The binder covers a patch of a Bacillota mRNA interferase where a helix and a neighbouring loop present greasy side chains beside positively charged ones. Every structure and binding outcome here is a prediction from a modelled complex, not a measurement.

Target sequence: MGSTLDVRRGDIFYADLSPVVGSEQGGLRPVVVIQNNIGNRFSPTIIVAAITSKISKPKMPTHVAVKASEPGKRGLEKDSVILLEQLRTIDKQRLRDKICCLSKKKLGDVDHALQISVGLINIKGNK

Starting 63-residue minibinder: SMTKYDLGREDLKAWLKQQGYSDKKVKRVANKAMEQGKKELGGKPKTVADMNKIQLIALKLAK

Predicted structure:
Amino acid sequence: MGSTLDVRRGDIFYADLSPVVGSEQGGLRPVVVIQNNIGNRFSPTIIVAAITSKISKPKMPTHVAVKASEPGKRGLEKDSVILLEQLRTIDKQRLRDKICCLSKKKLGDVDHALQISVGLINIKGNK
Amino acid sequence: SMTKYDLGREDLKAWLKQQGYSDKKVKRVANKAMEQGKKELGGKPKTVADMNKIQLIALKLAK
Repeated sequence: MGSTLDVRRGDIFYADLSPVVGSEQGGLRPVVVIQNNIGNRFSPTIIVAAITSKISKPKMPTHVAVKASEPGKRGLEKDSVILLEQLRTIDKQRLRDKICCLSKKKLGDVDHALQISVGLINIKGNK
Repeated sequence: SMTKYDLGREDLKAWLKQQGYSDKKVKRVANKAMEQGKKELGGKPKTVADMNKIQLIALKLAK
């Protein structure tokens, strides 16, 4: 019997985000888990941010760049950007394969960008 | 292998560490809060709401 998918904050999974409307990020794409780990264990839903390879550099304070993994290593295939303005609550059933997990340092960058995105701090980092 | 209950206790410990409590206090409080929560819930926690109640118990015990 297959085991329950283990989901931790900072993990990157492929997820099916379709359908979407307008400027929403959709399709099968990488996402990073930003939900707290109590929620990740005890809830059927998780909160994620979409990742895209269409942007070679960040254009917004809510974007966090992530480099592709070395050839032959597990990780993102292309240099990518985490879009903390493209947040979704999704059912775990939308998750596909786990790709990798963010370093603690990179997750700190995500935390900062997330706070800006949801209006908890301004671009300068002040409340 | 660890059960969901055991893993939930580890998640509670991590959360208490984020609140600034010492490692020794975190271990003692998490164990007590999980056991007290199990009694009050009538069983092991199954939902986020169950764990939120246990978090509140943990904060009271940590004072």

At the start, binder helix 1 places Lys4 against target Arg41 and Phe42, Leu7 against Arg41 and Trp15 against Ile38, while Asp11 forms salt bridges with target Arg8 and Arg41. From binder helix 3, Val48, Met51 and Gln55 cover target Ile38, Phe42 and Ser43. Substitutions are always in the binder, and each mutant is compared with its parent, the best design so far.

## Mutant 1

Problem: What does p.Asp11Asn + p.Gln55Ser do?

Solution: Predicted binding is much weaker, and the binder cannot be placed reliably. Asn keeps Asp11's shape but lacks the charge that pairs with target Arg8 and Arg41, while Ser may be too short to reach target Ile38 as Gln55 does. Either could be responsible.

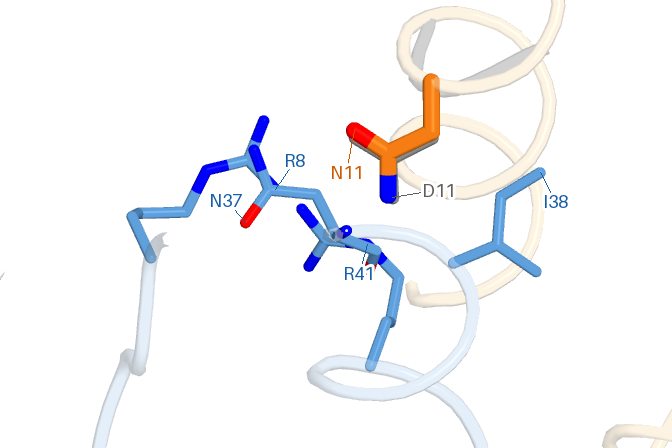
Close-up of p.Asp11Asn laid onto the parent's pose near target Arg8, Asn37, Ile38 and Arg41, with the old side chain gray, the new one orange and the target's residues blue. The close-ups each come from a single predicted structure, whose polar contacts are dashed; the text follows the consensus of the predictions, so the two can differ.

## Mutant 2

Problem: How does p.Asp11Asn + p.Lys46Val fare?

Solution: Predicted affinity falls sharply, with no dependable pose. Binder Lys46, in a loop, only grazes target Phe42 in the parent, so suspicion rests on the charge again removed from position 11.

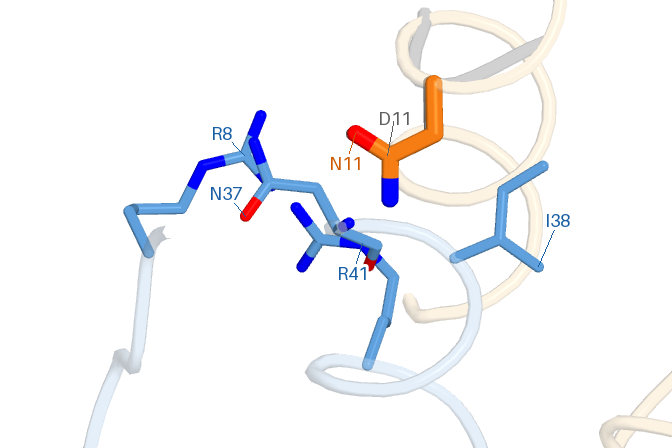
p.Asp11Asn on the parent's pose, with target Arg8, Asn37, Ile38 and Arg41.

## Mutant 3

Problem: What follows from p.Leu7Tyr + p.Met51Asp?

Solution: The pair is predicted to be strongly deleterious, and the pose becomes uncertain. Binder Met51 lies against target Ile38 and Phe42, greasy neighbours that would poorly compensate a carboxylate for lost water. Tyr also adds bulk where Leu7 meets target Arg41.

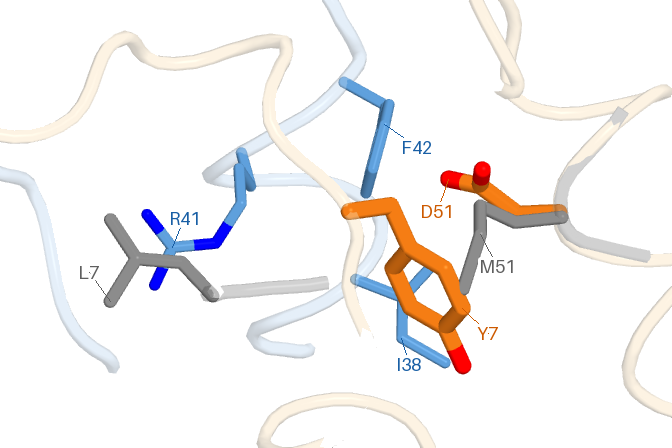
p.Leu7Tyr + p.Met51Asp on the parent's pose, beside target Ile38, Arg41 and Phe42.

## Mutant 4

Problem: What is the effect of p.Leu7Trp + p.Gly8Glu in helix 1?

Solution: Computed binding goes far down, and no clear arrangement emerges. Binder Leu7 rests on target Arg41, and Gly8 brushes Arg41 and Phe42. Enlarging both may hold the helix away from the surface, despite Glu's complementary charge.

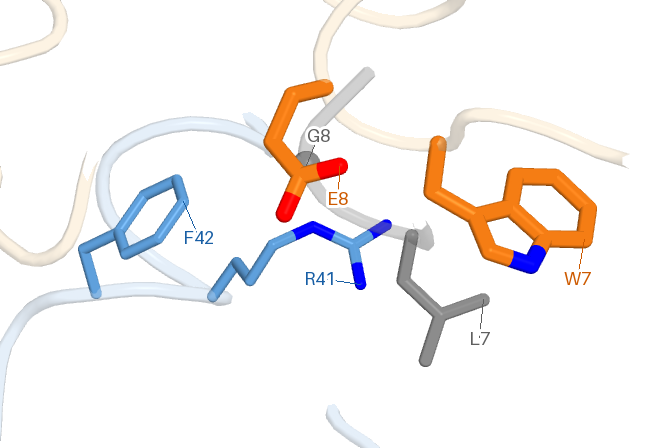
p.Leu7Trp + p.Gly8Glu near target Arg41 and Phe42.

## Mutant 5

Problem: How does binding respond to p.Leu7His + p.Met51Phe?

Solution: Predicted binding is far weaker, without a trustworthy pose. Rigid rings replace the flexible side chains that meet target Arg41 (from position 7) and Ile38 and Phe42 (from position 51). Phe is chemically plausible there, and the old contacts do not reveal which substitution costs more.

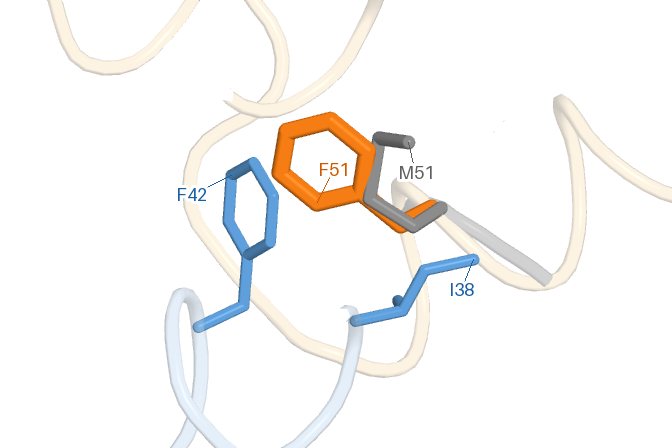
p.Met51Phe on the parent's pose, with target Ile38 and Phe42.

## Mutant 6

Problem: What happens with p.Gly8Ala + p.Gln55Glu?

Solution: Predicted affinity falls steeply, and the placement is unreliable. Ala adds a methyl group where binder Gly8 skims target Arg41 and Phe42, and Glu puts a charge where Gln55 meets hydrophobic target Ile38. Crowding or an unpaired charge could explain it.

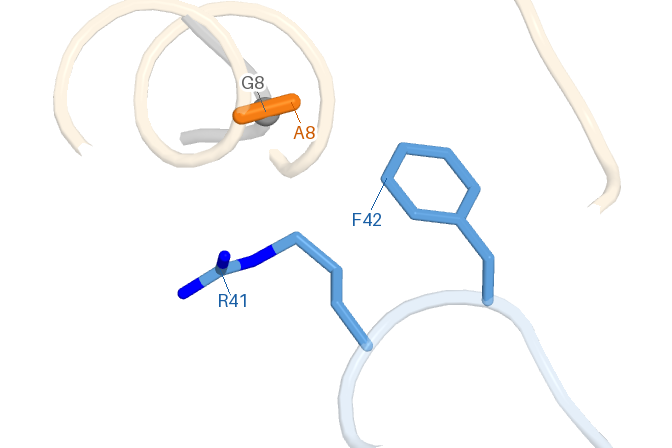
p.Gly8Ala beside target Arg41 and Phe42.

## Mutant 7

Problem: What does p.Asp11Glu + p.Lys46Ala change?

Solution: Computed binding goes down, and the pose is doubtful. Ala removes only a glancing contact with target Phe42, while Glu keeps the charge that pairs with target Arg8 and Arg41 but extends its reach. The loss is milder than in the Asn11 mutants, hinting that both charge and length matter.

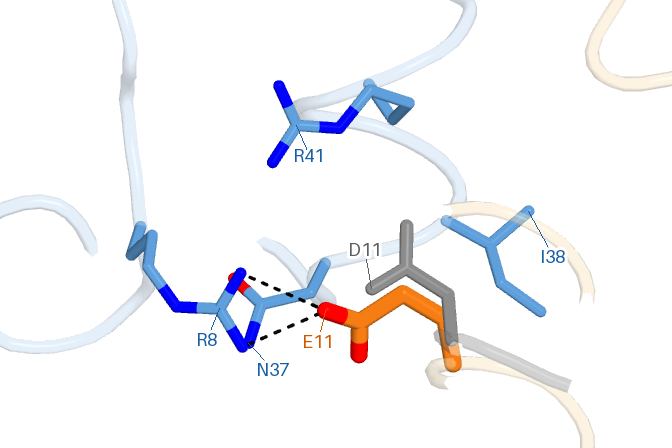
p.Asp11Glu among target Arg8, Asn37, Ile38 and Arg41.

## Mutant 8

Problem: How does p.Asp11Pro perform alone?

Solution: It is predicted to be severely deleterious, leaving no convincing pose. Pro cannot form salt bridges with target Arg8 and Arg41, and it lacks the backbone NH that a helix uses for hydrogen bonding. Damage to binder helix 1 may therefore compound the lost charge.

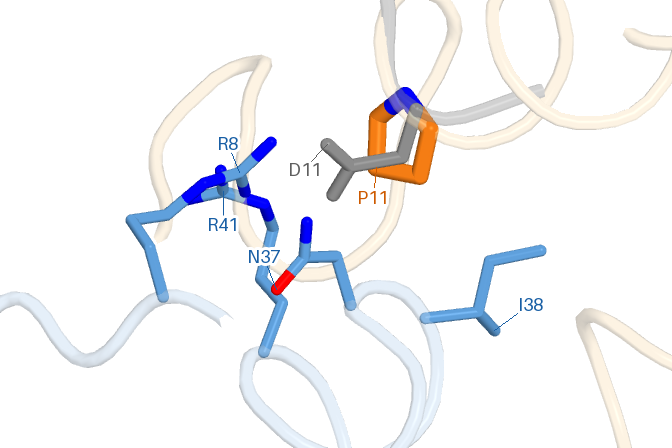
p.Asp11Pro on the parent's pose, near target Arg8, Asn37, Ile38 and Arg41.

## Mutant 9

Problem: What comes of p.Leu7Glu + p.Met51Phe?

Solution: Predicted binding is much weaker, and the model finds no reliable fit. Glu could in principle pair with target Arg41, which Leu7 touches, but opposite charges do not guarantee good geometry. Phe again replaces Met51 beside target Ile38 and Phe42, so the causes remain entangled.

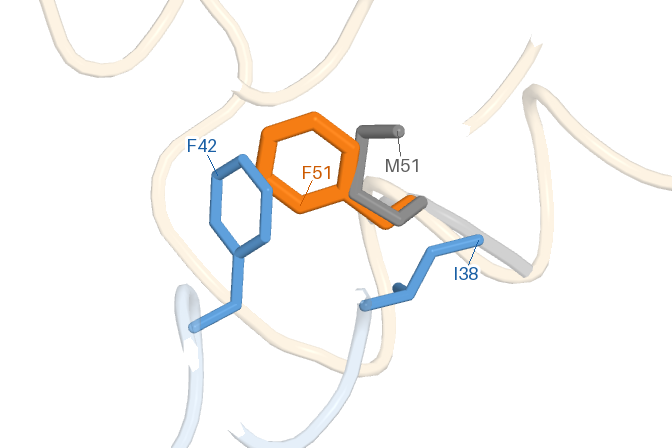
p.Met51Phe laid onto the parent's pose beside target Ile38 and Phe42.

## Mutant 10

Problem: What does p.Met51Trp do in helix 3?

Solution: Predicted affinity rises, and this mutant becomes the parent. Where Met lies on target Ile38 and Phe42, Trp lies on Arg41 and Phe42; its broad ring plausibly suits both an arginine and an aromatic neighbour.

The pose also shifts. Binder Lys4 leaves target Arg41 and Phe42 for Asp6, binder Leu7 loses its close contact with Arg41, and binder Asp11 settles against Arg41 and Phe42. The gain may reflect this whole rearrangement.

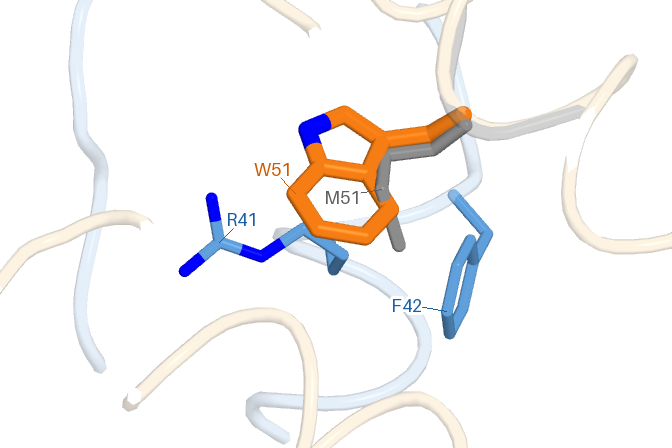
p.Met51Trp with the old binder laid onto the new pose, beside target Arg41 and Phe42.

## Mutant 11

Problem: What is the result of p.Val48Ser in helix 3?

Solution: Computed binding goes down. Ser gains a hydrogen bond to target Lys92 but gives up Val's contacts with target Ser43 and Pro44. The bond apparently does not repay the lost packing.

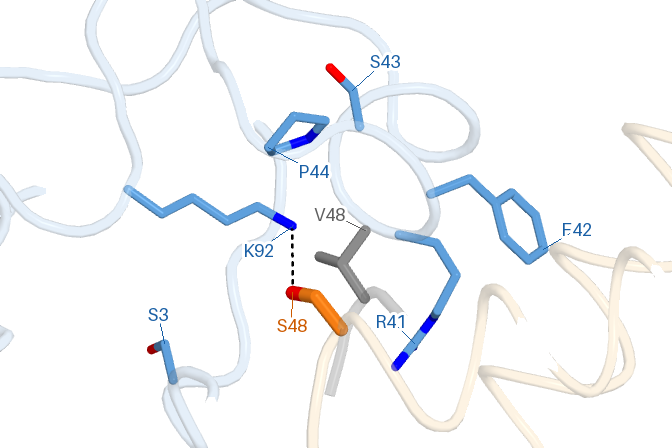
p.Val48Ser with target Ser3, Arg41, Phe42, Ser43, Pro44 and Lys92.

## Mutant 12

Problem: How does p.Gln18Ser + p.Val48Thr fare?

Solution: Predicted binding is stronger, and both substitutions are carried forward. Thr48 hydrogen-bonds to target Lys92 and touches Phe42 and Ser43, probably because it combines Ser's hydroxyl with Val's branched shape. In helix 1, Ser18 gives up Gln's contact with target Ile38 and finds no lasting replacement. Thr is the likelier contributor, though neither is tested alone.

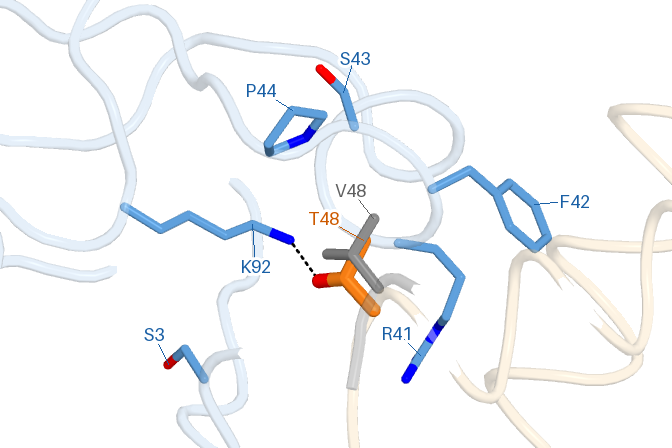
p.Val48Thr with target Ser3, Arg41, Phe42, Ser43, Pro44 and Lys92.

## Mutant 13

Problem: What follows from p.Leu7Gln + p.Asp11Phe?

Solution: Predicted affinity falls a long way, with no credible pose. Binder Leu7 now only skims target Arg8 and Arg41, whereas Asp11 pairs with both and touches Phe42. Putting a bulky, uncharged ring at position 11 is the more probable cause.

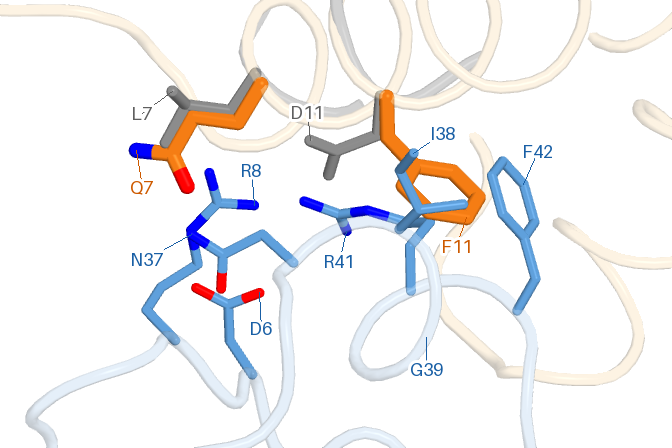
p.Leu7Gln + p.Asp11Phe on the parent's pose, with target Asp6, Arg8, Asn37, Ile38, Gly39, Arg41 and Phe42.

## Mutant 14

Problem: What is the effect of p.Lys4Val + p.Leu7Asn?

Solution: The pair is predicted to be beneficial and joins the parent. Val4 keeps Lys's contact with target Asp6. Asn7 turns Leu's marginal contacts into a hydrogen bond with target Asp6 and a closer fit against Arg8. A short amide seems to suit this polar edge, although Val may share the credit.

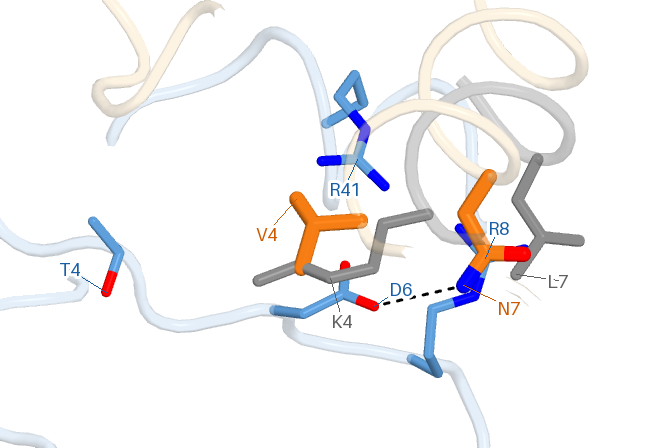
p.Lys4Val + p.Leu7Asn near target Thr4, Asp6, Arg8 and Arg41.

## Mutant 15

Problem: What happens with p.Asn7Leu + p.Trp51Phe?

Solution: Computed binding goes down sharply, and the pose is unresolved. Leu cannot make Asn7's hydrogen bond to target Asp6, and Phe offers less surface than Trp51 to target Arg41 and Phe42. Both losses may contribute.

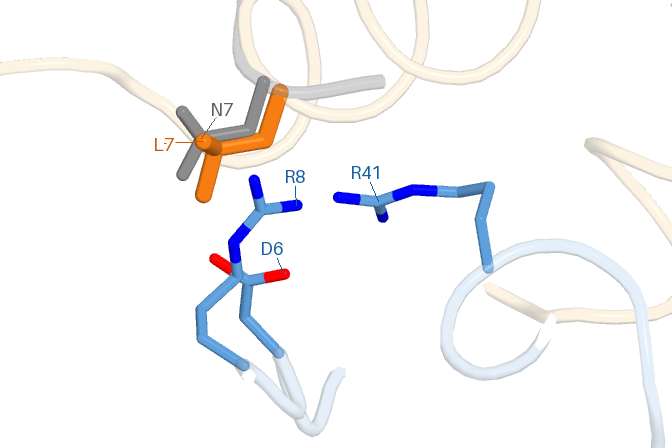
p.Asn7Leu on the parent's pose, beside target Asp6, Arg8 and Arg41.

## Mutant 16

Problem: How does binding respond to p.Asp11Ala + p.Lys46Tyr?

Solution: Predicted binding is far weaker, with no secure placement. Ala removes the carboxylate that pairs with target Arg8 and Arg41 and sits near Asn37 and Phe42. Tyr alters the binder loop where Lys46 now meets target Thr4, but the lost charge fits the earlier pattern.

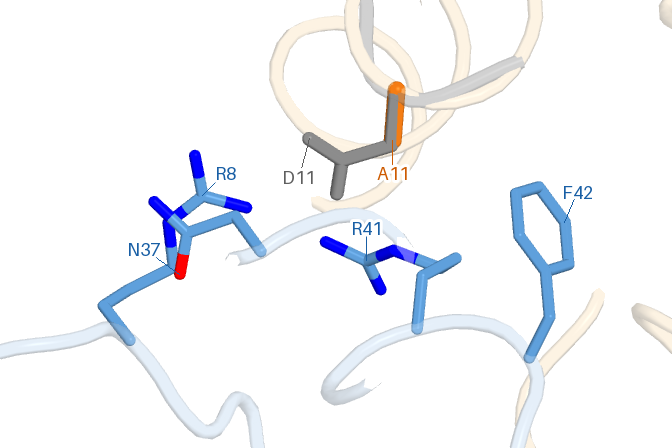
p.Asp11Ala on the parent's pose, with target Arg8, Asn37, Arg41 and Phe42.

## Mutant 17

Problem: What does p.Asp11Phe + p.Thr48Ser change?

Solution: The combination is predicted to be strongly deleterious, and its pose is uncertain. Phe cannot replace the salt bridges to target Arg8 and Arg41. Ser keeps a hydroxyl that might reach target Lys92, but lacks the methyl that probably helps Thr48 cover target Phe42, Ser43 and Pro44.

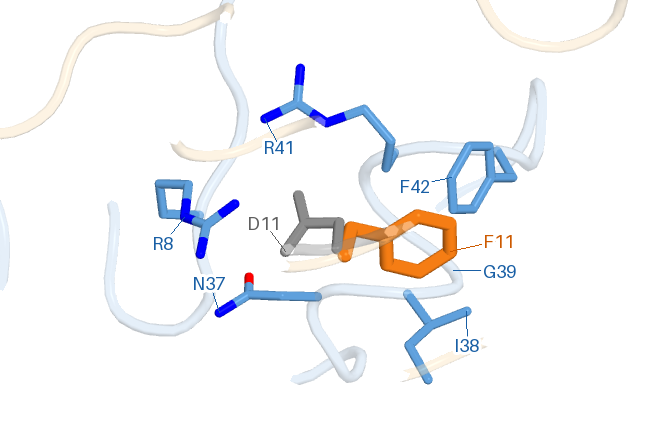
p.Asp11Phe on the parent's pose, among target Arg8, Asn37, Ile38, Gly39, Arg41 and Phe42.

## Mutant 18

Problem: What comes of p.Val4Ile + p.Leu12Glu?

Solution: Predicted affinity falls greatly, and no reliable complex is found. Ile is a small change beside target Asp6. Glu is more drastic, placing a charge where Leu12 of binder helix 1 rests on target Phe42, and is the likelier cause.

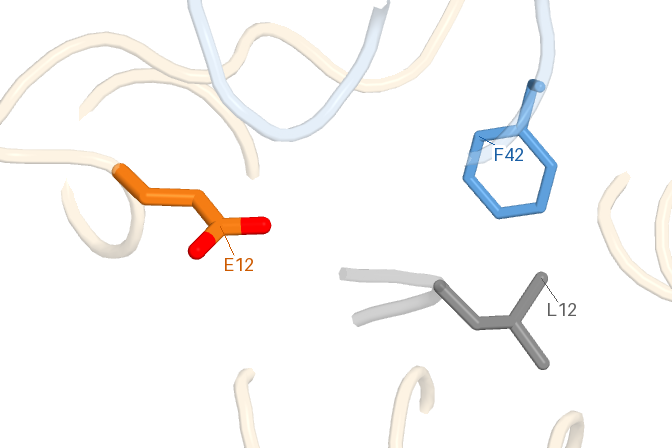
p.Leu12Glu on the parent's pose, next to target Phe42.

## Mutant 19

Problem: How does p.Val4Phe + p.Thr47Ala perform?

Solution: Computed binding goes down. Phe4 still touches target Asp6 and adds contact with Arg41, including a backbone hydrogen bond. However, Ala47 loses the binder loop's contact with target Gly2, and binder Asn7 loses its hydrogen bond to Asp6. These losses seem to outweigh the gains.

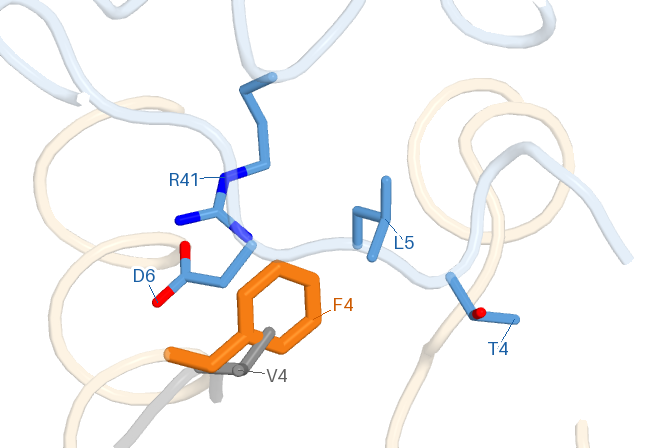
p.Val4Phe near target Thr4, Leu5, Asp6 and Arg41.

## The resulting design

The best design is mutant 14, which differs from the start by p.Lys4Val + p.Leu7Asn + p.Gln18Ser + p.Val48Thr + p.Met51Trp. Its predicted binding is much stronger than the start's, and its interface is modelled with confidence.

Final sequence: SMTVYDNGREDLKAWLKSQGYSDKKVKRVANKAMEQGKKELGGKPKTTADWNKIQLIALKLAK

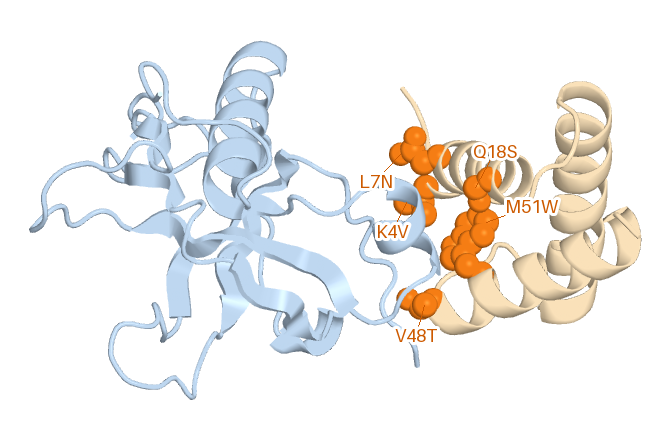
The whole final complex, with the target pale blue, the binder pale orange and the side chains that differ from the start as orange spheres.

## What this target wants

The predictions favor a short acidic side chain, Asp, at binder position 11, between target Arg8 and Arg41. Every mutant replacing it has weaker predicted binding, though most carry a second substitution.

They also favor hydrophobic cover for target Phe42 and Ile38. Binder Trp51, the only gain traced to a single substitution, spans Arg41 and Phe42. Binder Leu12 meets Phe42, Ala14 meets Ile38 and Trp15 meets both, while Gln55 touches Phe42 and Asn52 hydrogen-bonds to its backbone.

At the edges, the models prefer compact polar side chains that both pack and hydrogen-bond: binder Asn7 towards target Asp6, and binder Thr48 towards target Lys92.

The predictions disfavor trading packing for a lone hydrogen bond at binder position 48, and Pro at 11. Less certainly, since these come from paired substitutions, they disfavor acids at 12, 51 or 55, rings at 7 and enlarging Gly8.